The binder covers a helical surface of RuvA from the Parcubacteria group, a stretch of exposed hydrophobic side chains bordered by lysines and aspartates. RuvA is a subunit of the complex that drives Holliday junction branch migration.

Target sequence: MIASIKGTIKFKKENFLVLENQGIGYKVFVPENILLGKNSGDELELFIYQHVREDALQLFGFLTLEELELFEKLISVSGVGPKTGMNAFSVASAKDIKSAIVNEDPAILKKVSGIGAKTAERIVLELKNKMAVLVGFDGIKTSEEMNADSDVIDALVSLGYQARQAQEALKKIDPEIKESGAKVKAVLKFLTK

Starting minibinder, 63 residues: SPPSPAEREERRQNRRFRRMLARQIRVLRRILREMPNDGENRRMRNRIIRAIRILEEAIRELQ

This is the structural model for those sequences.
């Protein structure tokens, strides 16, 4: 599985470049901004999504891991293939795409060739909660040895609360509450006052 | 005799919480289905699995 390629640009075309590494030229589809900003002879490292079909192998490349991860999320949505996902990066930056998803605003996604209104709404619906949960969990340092309530905090974070907010609320509920589900109930009632 | 206004409000709030929790459990289960079950994702998958379990317990507490 090809995860990244570092090499020298041998030549470029309308929607791909050839990246040479140790005598091998790799055809890599890339966003338009890479094509506009790079020339033959430039050294480049790309993070790769390898798309394998029974009769084809295609490489899609991005300058950053964050762009690759966003691309992978986009194409996970039904109706969004690799070419459509790449078209999104030609219309908008990764930041603008993430903003559209987080703000539940499909307008810029509708401008993408191959993304209609229904698909744009599906992208926003399916990806917003996934992104919010994973970002919330990444913001918590796991300290299972030091905090018996870490799983309760994760549950509250999954509901959209900040980790600090959940921690502070847990300090304020009745200390006789021992069961994790009862702690979540008590925190919810505390925080919605 | 009918429940008091405070009891009716608590029952409505509990129903709203249960619906919210159920919706988020469905989201978390979808995330698990789409997340590879491999070593790189094992810790995050286990955290999500435990969060689902705790949210289900919270639903039972709100009955």
């Amino acid at each position: 599985m090809i995860a990244s390629i570092k090499g020298t640009i041998k030549f470029k075309k309308e929607n791909f470049l050839v990246l040479e590494n140790q005598g091998i030229g790799y055809k890599v589809f890339v966003p338009e901004n890479i094509l506009l900003g790079k020339n033959s002879g430039d050294e480049l490292e790309l993070f790769i999504y390898q798309h394998v079909r029974e009769d084809a192998l295609q490489l899609f490349g991005f300058l950053t891991l964050e762009e690759l991860e966003l691309f992978e999320k986009l194409i996970s949505v039904s109706g969004v293939g690799p070419k459509t996902g790449m078209n999104a990066f030609s219309v908008a930056s990764a930041k603008d795409i993430k903003s559209a998803i987080v703000n539940e605003d499909p307008a810029i996604l509708k401008k993408v060739s191959g993304i209609g209104a229904k698909t744009a709404e599906r992208i926003v619906l399916e990806l917003k909660n996934k992104m919010a949960v994973l970002v919330g969990f990444d913001g918590i340092k796991t300290s299972e040895e030091m905090n018996a309530d870490s799983d309760v905090i994760d549950a509250l974070v999954s509901l959209g609360y900040q980790a600090r907010q959940a921690q502070e609320a847990l300090k304020k509920i009745d200390p006789e509450i021992k069961e994790s589900g009862a702690k979540v109930k008590a925190v919810l009632k505390f925080l919605t006052k | 005799s009918p429940p008091s206004p405070a009891e009716r409000e608590e029952r409505r709030q509990n129903r709203r919480f249960r619906r919210m929790l159920a919706r988020q459990i469905r989201v978390l289960r979808r995330i698990l289905r789409e997340m590879p079950n491999d070593g790189e994702n094992r810790r995050m998958r286990n955290r999500i699995i435990r969060a689902i379990r705790i949210l289900e317990e919270a639903i039972r507490e709100l009955q």

The binder lays two helices on this surface. Helix 1 runs from target K189 and L188, past L159 and S158, to V133 and K130. Helix 2 comes back from target F137, over D154 and A155, to G181 and K185. All structures and effects here come from comparing computed models of the complex, and none has been measured. Each candidate is made from the running best and judged against it.

## Candidate 1: I31M

Once I31M is in the sequence, predicted affinity is higher. Binder I31, late in helix 1, rests against target K130 and V133, whereas the methionine holds no consistent contact in this model. A flexible, unbranched side chain may be easier to accommodate here, but the contacts do not explain the gain. I31M is carried forward.

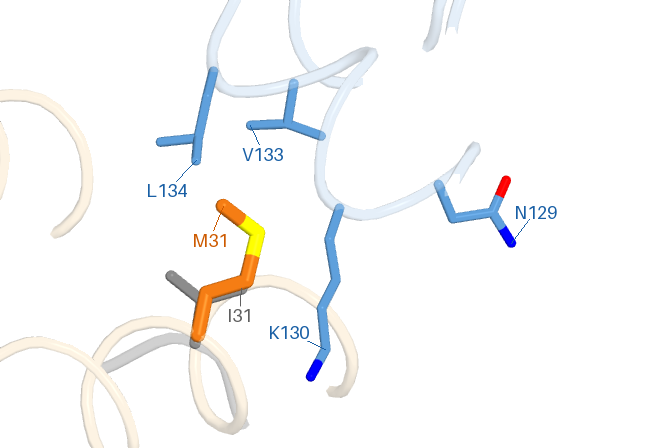
I31M near target N129, K130, V133 and L134, with the old side chain in gray, the new one in orange and target residues in blue. In every panel, a dashed line is a polar contact in that particular model; only those that persist from model to model count as bonds in the text.

## Candidate 2: E40D

With E40D introduced, the design is modelled as neither a tighter nor a weaker binder. Position 40 lies early in helix 2, and neither acid engages the target steadily, so shortening the side chain while keeping its charge presumably matters little. A hydrogen bond from binder Q13 to target T192 disappears at no evident cost. The running best keeps E40.

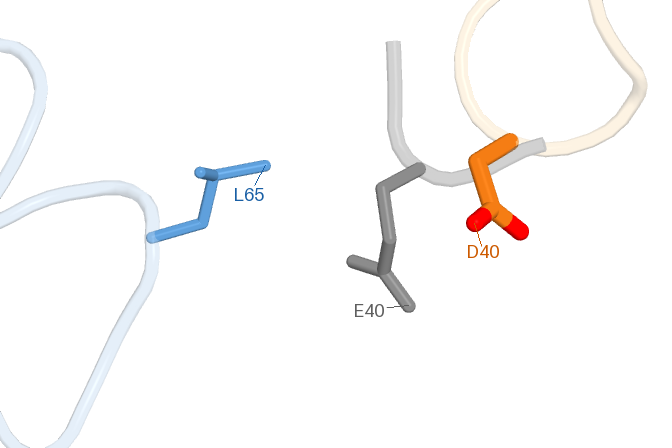
E40D, shown with target L65.

## Candidate 3: I48V

With I48V in place, the binder is expected to hold the target about as well as before. Both side chains reach from helix 2 to target F137. Valine is a carbon shorter but still branched and hydrophobic, which seems to be enough. The substitution is not taken up.

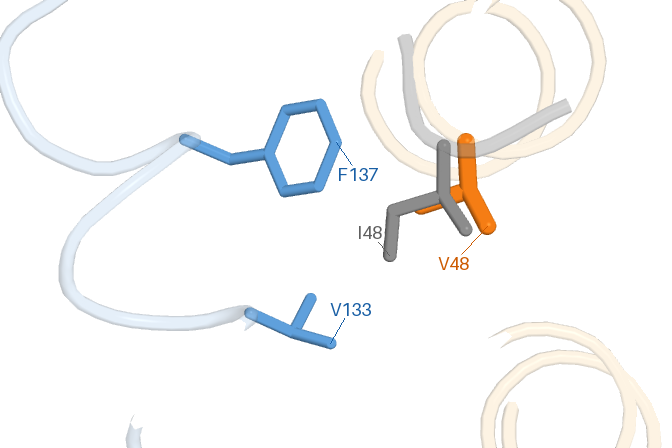
I48V beside target V133 and F137.

## Candidate 4: M20K

Should the binder carry M20K, its affinity is predicted to fall. From helix 1, M20 spans target L159 and L188, while lysine keeps only L159. The likely cost is losing that packing and bringing a charge up to two leucines. Binder Q13 also lets go of target T192, but that did no harm with E40D. M20 stays.

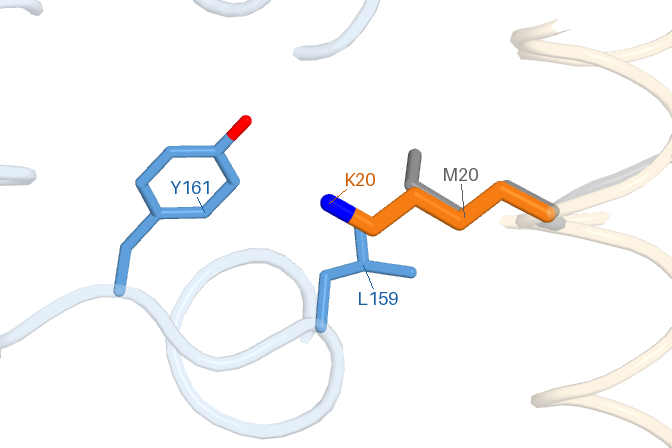
M20K with target L159 and Y161, the old binder superposed on the new pose.

## Candidate 5: Q24L

Q24L is likely a large setback for predicted binding. Binder Q24, in the middle of helix 1, lies against target S158 and L159 and hydrogen-bonds to the S158 backbone. With leucine, the model cannot place the binder reliably. Leucine might look suitable next to L159, but its side chain cannot form that bond, which I suspect helps fix the helix in position. Q24 is retained.

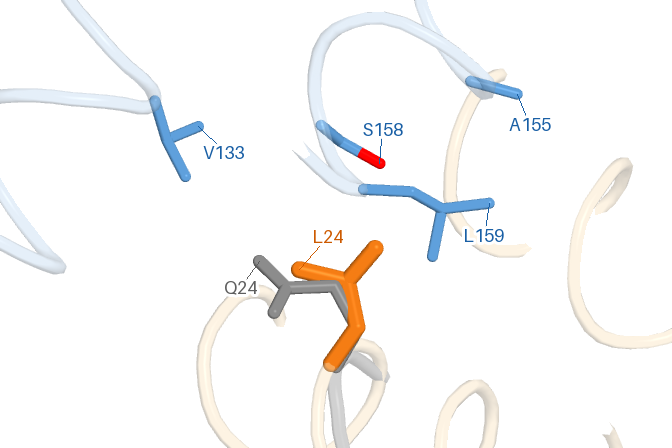
Q24L laid onto the earlier design's pose, among target V133, A155, S158 and L159.

## Candidate 6: L62D

In the modelled complex, the L62D variant binds far less favorably than the running best. L62, at the end of helix 2, leans on target K185, and the variant has no dependable docking arrangement. An acid beside a lysine is tempting, but much of a lysine is hydrocarbon, and the short, charged aspartate probably cannot cover that part as leucine does. The substitution is dropped.

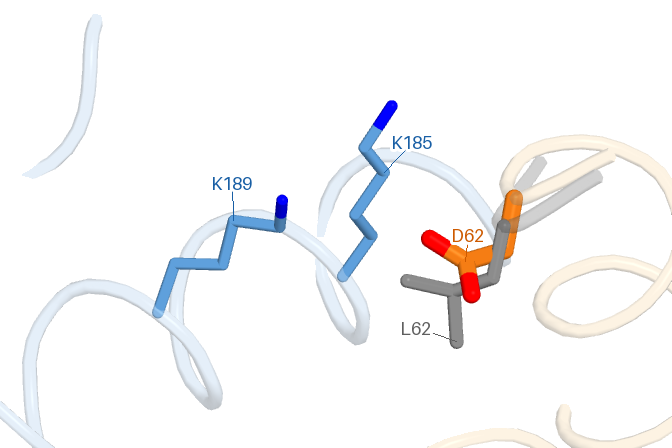
L62D placed on the earlier design's pose, with target K185 and K189.

## Candidate 7: E57L

Once E57L is in the sequence, computed affinity goes up. In helix 2, E57 hydrogen-bonds to the backbone of target G181. Leucine gives up that bond and only grazes the glycine, while binder E61, a turn along, now settles against it.

Perhaps the bond did not repay the cost of partly desolvating a carboxylate, or leucine lets this end of the helix sit better. Its own contact looks too faint to account for the gain. The running best is now I31M/E57L.

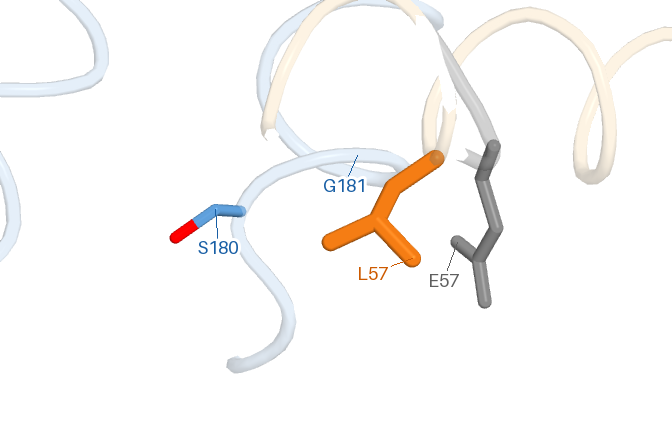
E57L next to target S180 and G181.

## Candidate 8: A58Y

Introducing A58Y makes the design a much weaker binder in prediction. The methyl group of A58 fits against target G181 and V184, where the lack of a glycine side chain allows helix 2 to come close. With tyrosine, no convincing complex emerges, most simply because there is no room for the ring. A58 remains.

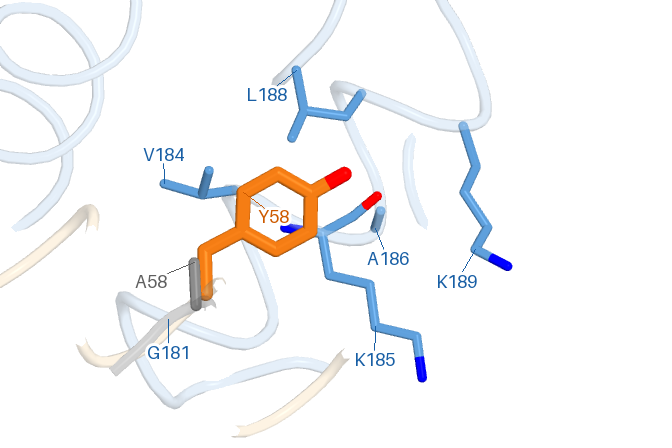
A58Y overlaid on the earlier design's pose, with target residues including G181, V184, K185 and L188.

## Candidate 9: A58Q

With A58Q in place, the binder is expected to bind far worse. Alanine's fit against target G181 and V184 again gives way to an uncertain placement. Glutamine is slimmer and more flexible than tyrosine, so the trouble seems to extend beyond aromatic rings to longer side chains generally. This one is also set aside.

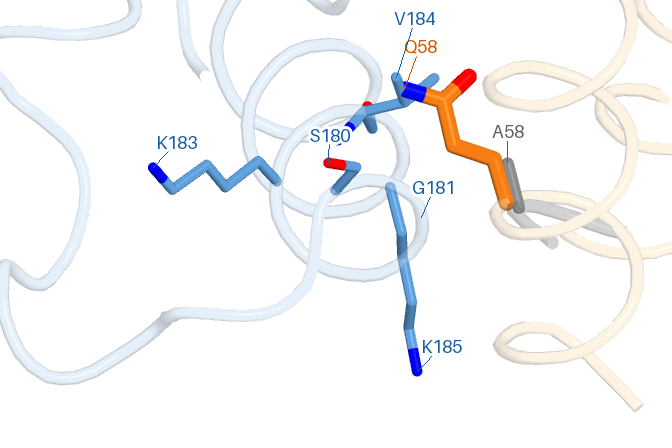
A58Q on the earlier design's pose, near target S180, G181, V184 and K185.

## Candidate 10: L62I

Should the binder carry L62I, its modelled affinity drops sharply. Isoleucine still touches target K185, as leucine does, but over on helix 1, binder N14 loses its hydrogen bond to target K189. Branching closer to the backbone may disturb how this end of the binder sits, although the contacts hardly explain so large an effect. Together with L62D, it suggests that leucine's shape matters and hydrophobicity alone is insufficient. L62 is kept.

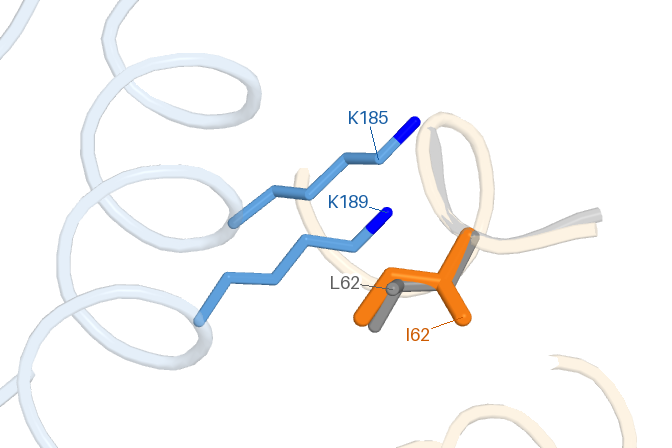
L62I alongside target K185 and K189.

## Candidate 11: R47H

R47H is predicted to be a major setback. In the running best, R47 extends from helix 2 to form a salt bridge with target D154. The histidine variant cannot be docked with any certainty. Histidine is shorter and mostly uncharged at neutral pH, so it probably lacks both the reach and the charge for that pairing. Arginine stays.

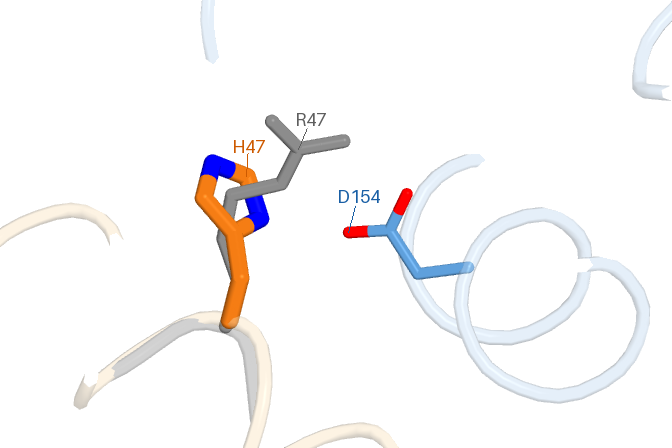
R47H superposed on the earlier design's pose, with target D154.

## Candidate 12: L28M

In the computed complex, the L28M variant binds more favorably than the running best. At this stage L28, in helix 1, contacts only target S158, whereas methionine reaches V133 as well. Nearby, binder Q24 gains a hydrogen bond to the backbone of target N129, and binder V27 closes onto N129 and K130.

My reading is that the longer, more pliable side chain lets helix 1 seat more snugly. L28M joins I31M and E57L in the running best.

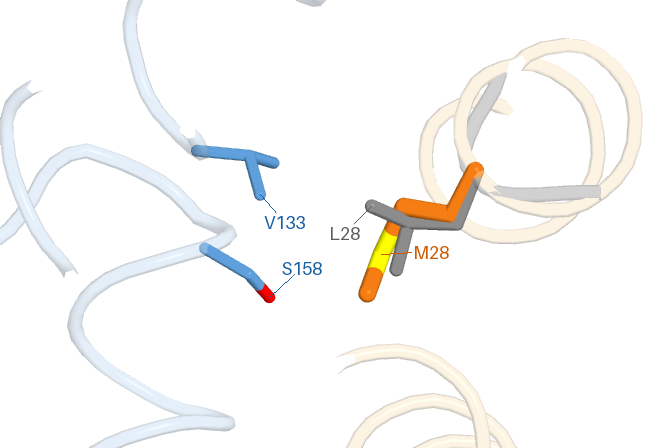
L28M with target V133 and S158, the old binder laid onto the new pose.

## Candidate 13: A58K

Once A58K is in the sequence, expected affinity is far lower. Where alanine nestles against target G181 and V184, lysine leaves the binder without a well-defined position. Its charge may be unwelcome near target K185, but crowding is the explanation that fits tyrosine, glutamine and lysine alike. The running best is unchanged.

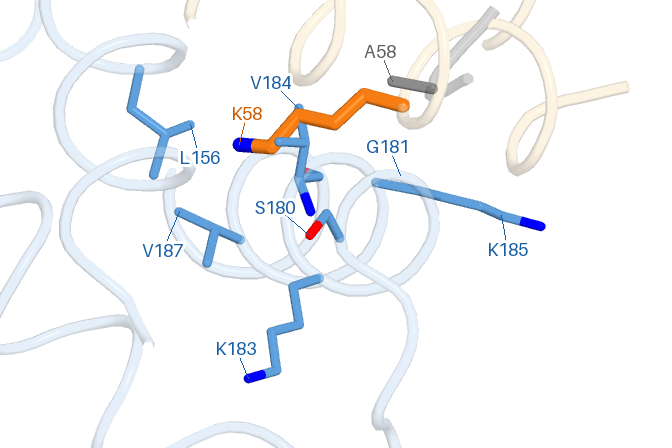
A58K set on the earlier design's pose, with target residues including G181, K183, V184 and K185.

## Candidate 14: R47Y

After R47Y is introduced, the design is modelled as a far weaker binder. Here binder R47 pairs with target D154, lies against F137 and hydrogen-bonds to the F137 backbone. Tyrosine merely rests on D154 and the binder shifts, losing the bond from its Q24 to target N129 and the packing of its V27 on N129 and K130. As with histidine, a ring seems a poor replacement for a long, positively charged side chain. R47 is retained.

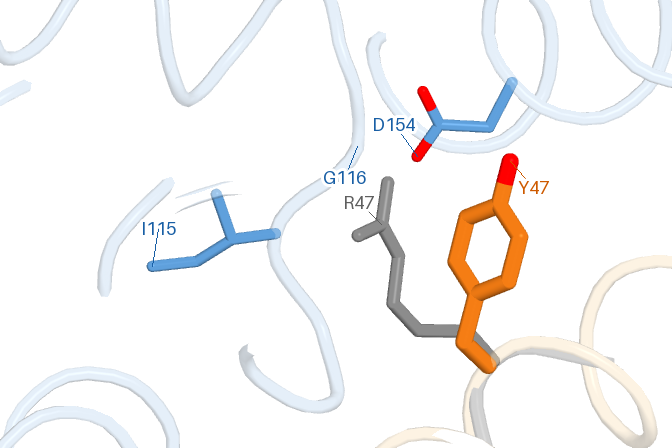
R47Y with target I115, G116 and D154, the old binder overlaid on the new pose.

## Candidate 15: E34I

With E34I in place, predicted binding is about the same. E34, at the end of helix 1, forms a salt bridge with target K130, and isoleucine finds no lasting partner. The bridge is probably exposed enough to be worth little. Binder Q24 also loses its bond to target N129, and binder V27 its contact with K130, so I would not lean heavily on those two interactions to explain L28M or R47Y. E34I is not adopted.

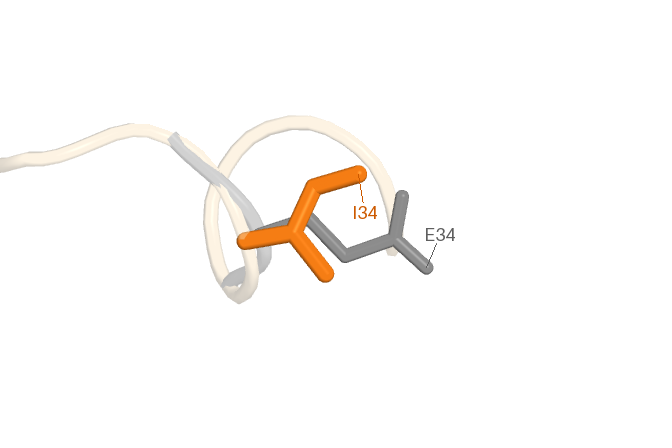
E34I with the old binder laid onto the new pose and no target residue close enough to draw.

## The resulting design

The overall best is L28M/I31M/E57L, which has a confidently modelled interface and is predicted to bind far better than the start. In this complex, binder M31 does lie against target K130, V133 and L134, next to M28.

Final sequence: SPPSPAEREERRQNRRFRRMLARQIRVMRRMLREMPNDGENRRMRNRIIRAIRILELAIRELQ

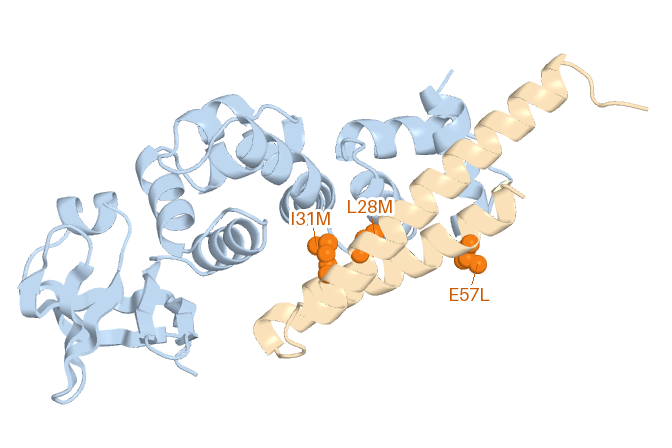
The whole final complex, with the target in pale blue, the binder in pale orange and the L28M/I31M/E57L side chains as orange spheres.

## What this target wants

The predictions favor hydrophobic cover over target A155, L159 and L188, supplied by binder F17, M20, L21, A51, I54 and L55. Of these only M20 was varied, and lysine there is disfavored. Around target V133, methionines at binder positions 28 and 31 are preferred to the original branched residues, and near target G181, leucine at 57 is preferred to glutamate.

The most sensitive binder positions appear to need specific side chains: glutamine at 24 for the backbone of target S158, arginine at 47 for D154, a small alanine at 58 against G181 and V184, and leucine at 62 along K185. Positions 34, 40 and 48 each tolerate the one change tried. The models argue against removing the amide at 24, putting a ring at 47, adding bulk at 58, or replacing leucine at 62 with an acid or even its isomer isoleucine.